Researcher: The target is the tellurium resistance protein TerD from Deinococcus: MTPGANVPLTAERPGLSLVRIGLGWNFPEGTVPFDLDASALLVQPNGKLRGDEELVFYNNPSDPALSVHYGGDNTDGAGEGDDERLTVRLDRVPAEISKVVICATIHDAEDKHFGLVDGAYIRLQNLEDGEELARFELQRDFDEVTAMLFGELYRHNGAWKFRALGMGFKGGLEAVVTNFGVQVS

The starting minibinder is: SESLRRLAKALFNFFRRVLSRYGNDRFYNSFERFFEFFEKSGDFTKDDLIFLLDFFEDFLRRLRRR

Predicted starting complex, target first:
Amino acid sequence: MTPGANVPLTAERPGLSLVRIGLGWNFPEGTVPFDLDASALLVQPNGKLRGDEELVFYNNPSDPALSVHYGGDNTDGAGEGDDERLTVRLDRVPAEISKVVICATIHDAEDKHFGLVDGAYIRLQNLEDGEELARFELQRDFDEVTAMLFGELYRHNGAWKFRALGMGFKGGLEAVVTNFGVQVS
Amino acid sequence: SESLRRLAKALFNFFRRVLSRYGNDRFYNSFERFFEFFEKSGDFTKDDLIFLLDFFEDFLRRLRRR
């Protein structure tokens, strides 16, 4: 997929409910590896979260409606399989939520940025049968970027679709949540 | 769907014993909220079970990371 491209999810699979979100990345040889933290933002049609409880990440592993949960790190293989994962249950996402935005941020962002990351991707998988539904690979032109929106699951004409994003932020998770109407205090 | 509900309750009680032993309050609280929601709804589906098992698997993976 390319940035801004979209694919159907439920229109071609009416029974699809459980979607595994996998994020993976590597580092060039000679780079000291560092951690990325995955998050999901449940966003209203007005482009804002209803509140900070709609940010799903390691410190808030589930949204109030129990439609998204943070799965955590995958540490069982370098460069193989997804490094972070989340699960979205499409049929439980509240009607007031128009999209679920998938983000990754650099843990301890001192002198670290997405320009140092190689082979970053997001993929969607049907949790029931393991079918890969979509994949988007990040380009490397993200110097000084410390938070990245990889993609979004969104409602369109009564069905769910996925859109690739690749949008970078310099101010980490704080800049991302501020963009979506959450004030950091 | 009474059979699924009985299975879910048995699994929940098993998971509760495991989770409380390891003291991870954020994941335990999310798990408790999950089960409470299903008890109130009066319905429990295969997708509910898969979602519950996925959450528990993620918890176990976090324990092994240490």

Where do they meet?

Modeller: The binder's second helix lies against the target's loop around Pro61 and Leu66. Its third helix crosses strands bearing the target's Leu18, His69 and Thr87, flanked by Arg20, Arg85 and Arg89. All structures and binding effects here are computed, not measured.

Researcher: Does R33Y+D58S+R61Q sacrifice predicted binding strength?

Modeller: Yes, predicted strength is sacrificed. In the parent sequence, Arg33 hydrogen-bonds to the target's Asp63 backbone, while binder Asp58 and Arg61 form salt bridges with the target's Arg85 and Asp76, respectively. Removing these charges may cost those links, but the candidate has no reliable pose to check.

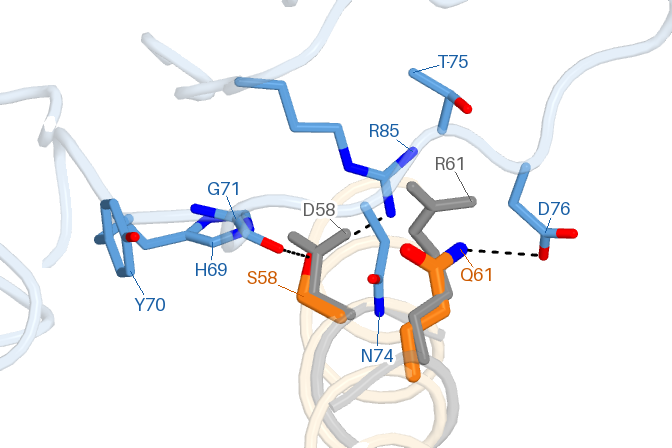
R61Q and D58S near the target's His69, Asp76 and Arg85, with old side chains gray, new ones orange and target residues blue. Here and below, any dashes link polar atoms that lie close in one sampled model; a bond that most other predictions lack is treated as absent in the text.

Researcher: Tell me whether F37L+F51Y gains or loses predicted affinity.

Modeller: Neither; it is about unchanged, so the parent sequence stays. In helix 3, the new Tyr51 keeps phenylalanine's packing and adds hydrogen bonds to the target's His69 and its Leu66 and Val68 backbone. In helix 2, the smaller Leu37 loses the target's Arg92, and binder Lys46 also loses its salt bridge. Gains and losses may cancel.

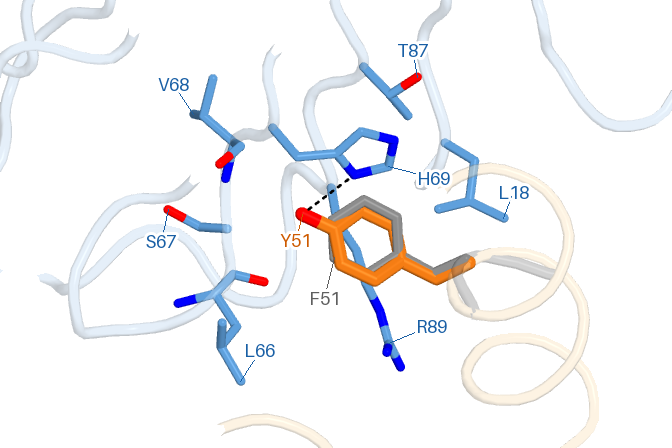
F51Y beside the target's Leu66, Val68 and His69.

Researcher: Does S30V+F51Y undermine what the parent sequence does well?

Modeller: No, it is predicted to build on it, and both mutations carry forward. Binder Ser30 only grazes the target's Pro61 and Ser62, whereas valine packs against them, as suits a nonpolar side chain facing proline. Tyr51 again adds hydrogen bonds around the target's His69. Neither mutation is tested alone.

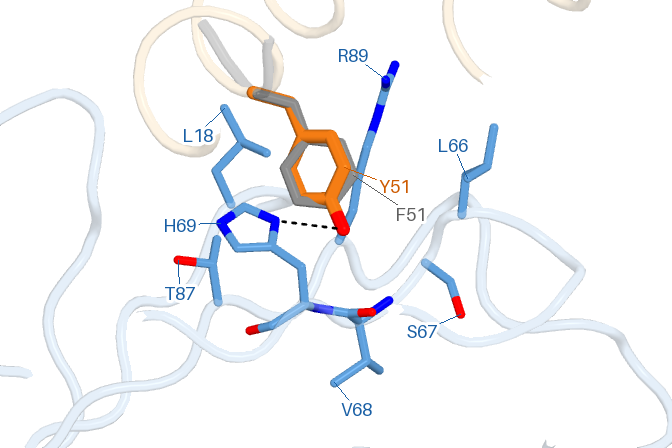
F51Y among the target's Leu18, Val68 and His69.

Researcher: Does R33V+D48Q+R62K give up predicted strength?

Modeller: Yes, a great deal, and no dependable pose emerges. Valine cannot reproduce binder Arg33's hydrogen bonds to the target's Asp63 and Pro64 backbone, and glutamine lacks the charge that pairs binder Asp48 with the target's Arg89. Binder Arg62 has little contact to lose, so the other mutations seem likelier causes.

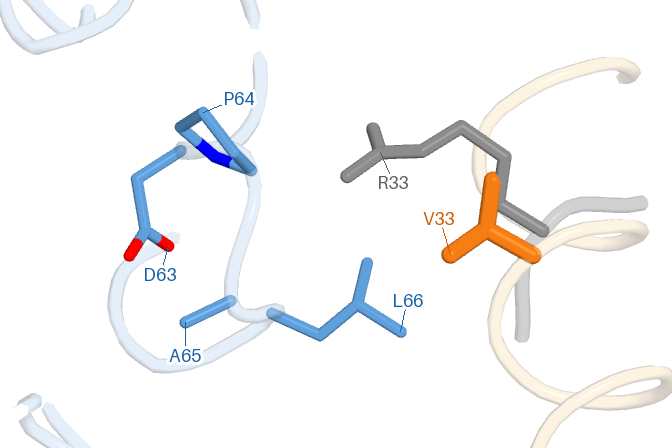
R33V, laid onto the parent's pose, by the target's Asp63 and Pro64.

Researcher: Does K46L+Y51H+R64H gain or lose affinity in the predictions?

Modeller: It loses heavily, and its placement is uncertain. Binder Lys46 and Arg64 only brush the target, but Tyr51 nestles among the target's Leu18, Leu66, His69, Thr87 and Arg89. A smaller, more polar histidine may fill that space poorly, though the mutations are not separated.

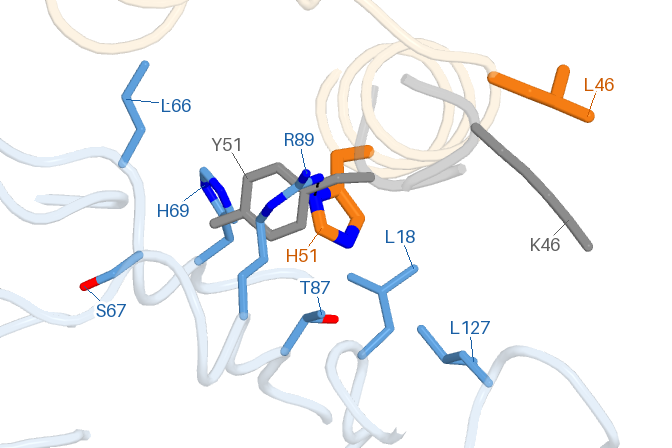
Y51H and K46L with the target's Leu18, His69 and Leu127.

Researcher: Does R33L+D54E undercut the parent sequence?

Modeller: Yes, predicted binding falls sharply, with no trustworthy pose. Leucine's side chain cannot donate binder Arg33's hydrogen bonds. Binder Asp54 pairs with the target's Arg20 and hydrogen-bonds to its His69 and Thr87. Glutamate keeps the charge, but its extra carbon could misalign that network.

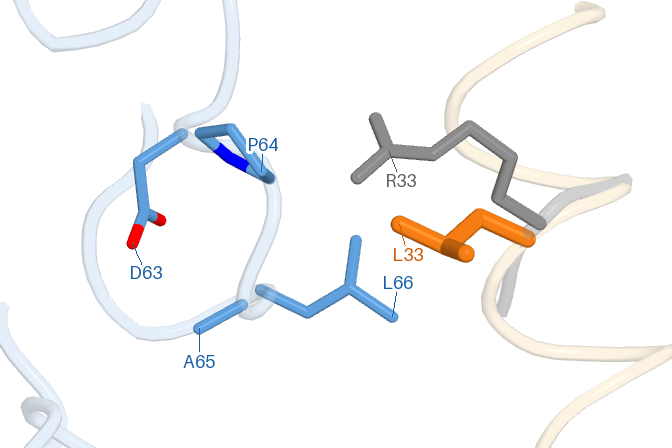
R33L, laid onto the parent's pose, near the target's Asp63 and Leu66.

Researcher: Is predicted strength sacrificed with I50F+Y51F?

Modeller: Yes, severely, and the pose is unresolved. Binder Ile50 fits against the target's Leu18, Leu127 and Glu128, where a rigid ring may be too bulky. Y51F removes the hydroxyl, but the starting design docks with Phe51, which casts more suspicion on I50F.

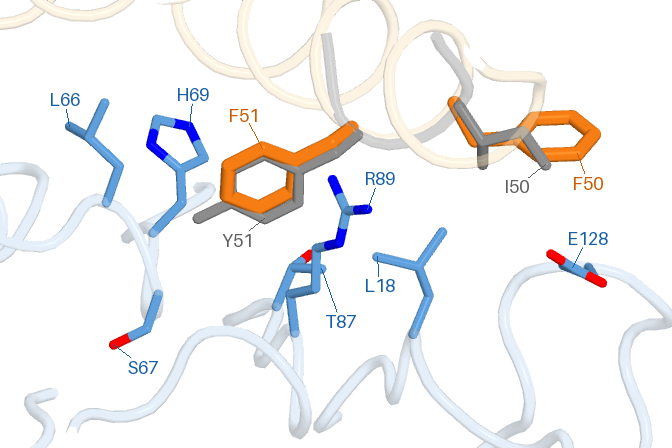
Y51F and I50F near the target's Leu18, His69 and Glu128.

Researcher: Tell me which way R33Q+I50W moves predicted affinity.

Modeller: Far down, again without a credible pose. Tryptophan puts a still larger ring against the target's leucines. Glutamine can donate hydrogen bonds, but it is shorter than arginine and uncharged, so it may hold the target's loop poorly. Either could be responsible.

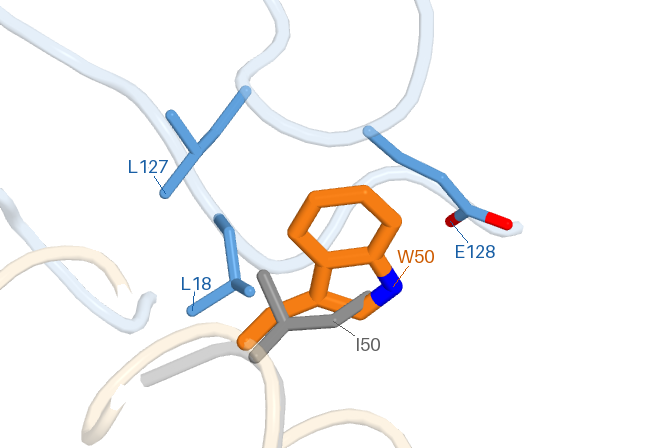
I50W against the target's Leu18, Leu127 and Glu128.

Researcher: Does R33Y alone undermine the parent sequence?

Modeller: Yes, predicted binding is much weaker and no firm pose remains. This isolates binder position 33. Arginine's long, flexible side chain probably reaches the backbone carbonyls of the target's Asp63 and Pro64 in a way tyrosine cannot. That may also contribute to the earlier losses involving Arg33.

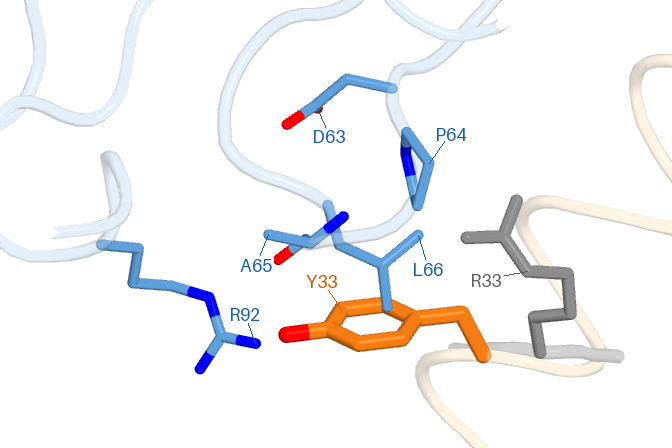
R33Y, laid onto the parent's pose, beside the target's Asp63, Pro64 and Leu66.

Researcher: Does F37E cost any predicted strength?

Modeller: No, predicted strength improves, and Glu37 joins the parent sequence. Binder Phe37 merely packs against the target's Arg92. Glutamate forms salt bridges with the target's Arg89 and Arg92 and touches its Leu66. Charge pairing apparently suits this basic patch better, even though binder Tyr51 gives up some contact.

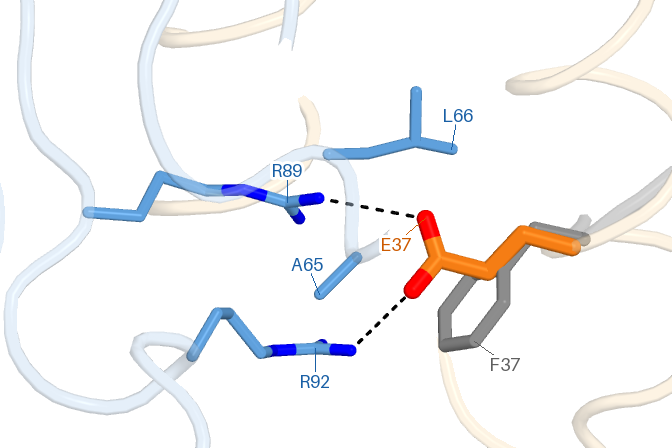
F37E facing the target's Leu66, Arg89 and Arg92.

Researcher: Is E37F+Y51F+R65Y expected to gain or lose affinity?

Modeller: It is expected to lose a lot. Reverting binder position 37 removes those salt bridges, and Phe51 keeps its packing but loses the hydrogen bonds to the target's His69. At the end of helix 3, Tyr65 still touches the target's Thr75 but lacks arginine's salt bridge to its Asp73. Packing seems a poor substitute for these polar links.

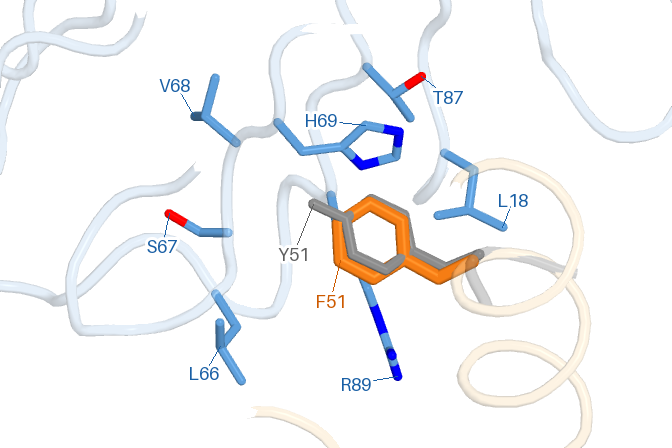
Y51F among the target's Leu18, Leu66 and His69.

Researcher: Does R33N+D58E erode what the parent sequence does well?

Modeller: Yes, substantially, in the predictions. Binder Asn33 touches the target's Leu66 but no longer bonds to the loop backbone. Binder Glu58 keeps the salt bridge to the target's Arg85 but loses aspartate's hydrogen bond to its His69. Binder Glu37 also lets go of the target's Arg89. Side-chain length may matter at both mutated positions.

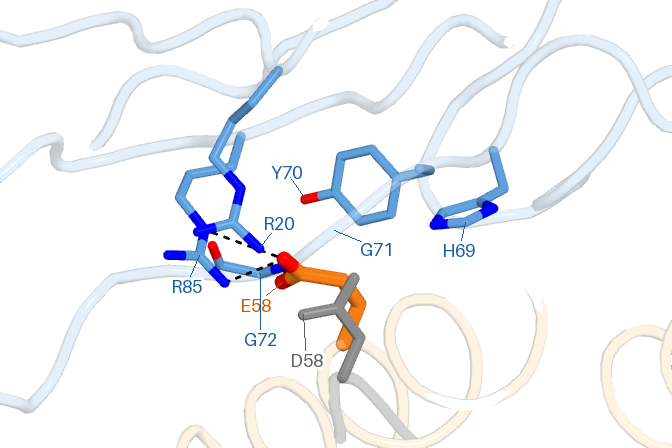
D58E near the target's His69, Gly71 and Arg85.

Researcher: Does R26K+D47N sacrifice predicted strength?

Modeller: No, it improves, and both mutations are kept. Binder Asn47 still packs against the target's Leu18, without aspartate's negative charge next to the target's Glu128. Binder Lys26 retains contact with the target's Asn59 and Pro61 but drops a backbone hydrogen bond. Relief of repulsion is a plausible explanation, though it is not isolated.

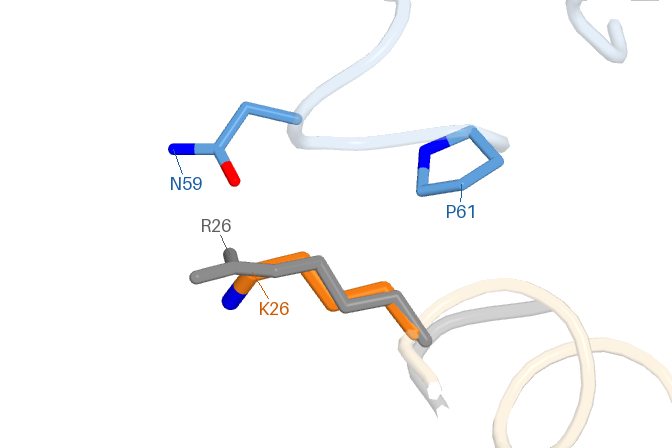
R26K beside the target's Asn59 and Pro61.

Researcher: Tell me whether F27Y+F34R+N47I gains or loses predicted affinity.

Modeller: It gains, and becomes the parent sequence. Binder Tyr27 keeps its packing on the target's Pro61 and Tyr70 and adds a hydrogen bond to that tyrosine's backbone. Binder Ile47 offers a nonpolar surface to the target's Leu18 and reaches its Glu128. Binder Arg34 keeps the target's Leu66 but loses its Arg89. Binder Tyr51 trades its hydrogen bonds to the target's His69 for the Leu66 backbone, so they seem dispensable. No single mutation can take the credit.

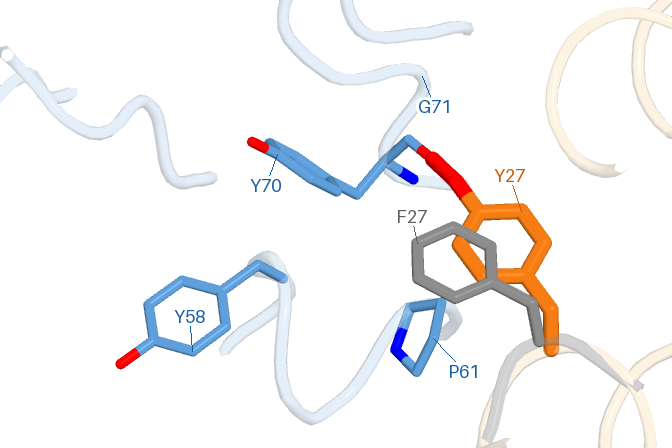
F27Y with the target's Tyr58, Pro61 and Tyr70.

Researcher: Does S20R undermine the parent sequence?

Modeller: Yes, predicted binding weakens, so binder Ser20 stays. Neither side chain at this helix 1 position makes lasting contact with the target. Binder Arg62 loses a hydrogen bond to the target's Tyr58 backbone, but the contacts offer no direct explanation.

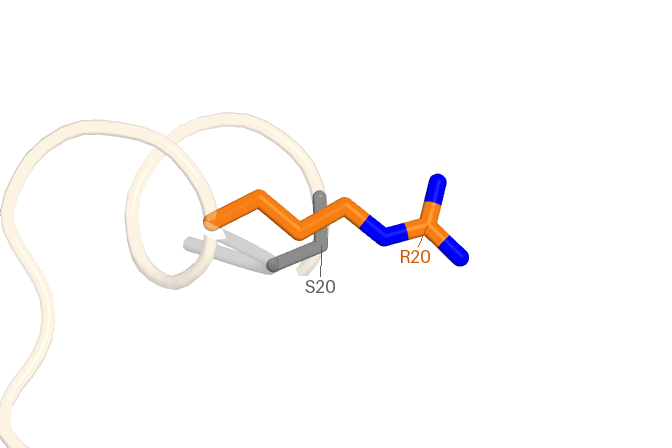
S20R, with no target residue close enough to draw.

Researcher: Which design comes out best overall?

Modeller: The one carrying R26K+F27Y+S30V+F34R+F37E+D47I+F51Y, predicted to bind far better than the start and with a confident interface: SESLRRLAKALFNFFRRVLSRYGNDKYYNVFERRFEEFEKSGDFTKIDLIYLLDFFEDFLRRLRRR

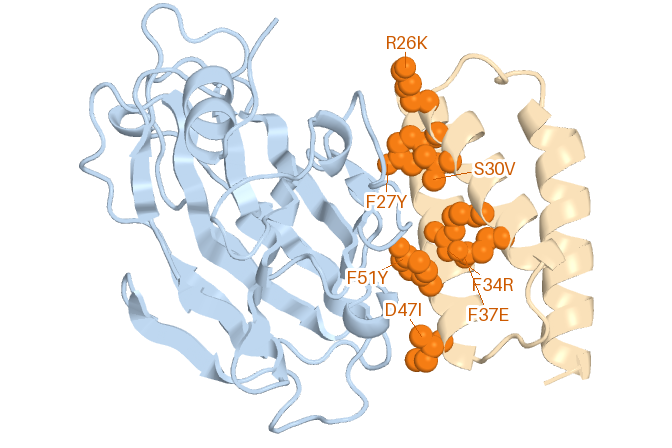
The final complex, with the target pale blue, the binder pale orange and changed side chains as orange spheres.

Researcher: What does this target want from a binder?

Modeller: On binder helix 2, the predictions favor Arg33 for the target's loop backbone and an acid at 37 for its Arg92, the best-isolated findings. The favored combinations also place Tyr27 and Val30 against the target's Pro61.

On helix 3, they favor Ile47, Ile50 and Tyr51 around the target's Leu18. Acids at binder positions 48, 54, 57 and 58 meet the target's arginines, with short aspartates at 54 and 58 also bonding to its His69. Binder Arg61 and Arg65 pair with the target's Asp76 and Asp73.

The predictions argue against replacing binder Arg33 or putting arginine at binder position 20. More tentatively, since these changes come in combinations, they disfavor large rings at 50, histidine at 51, longer acids at 54 or 58, and a negative charge at 47.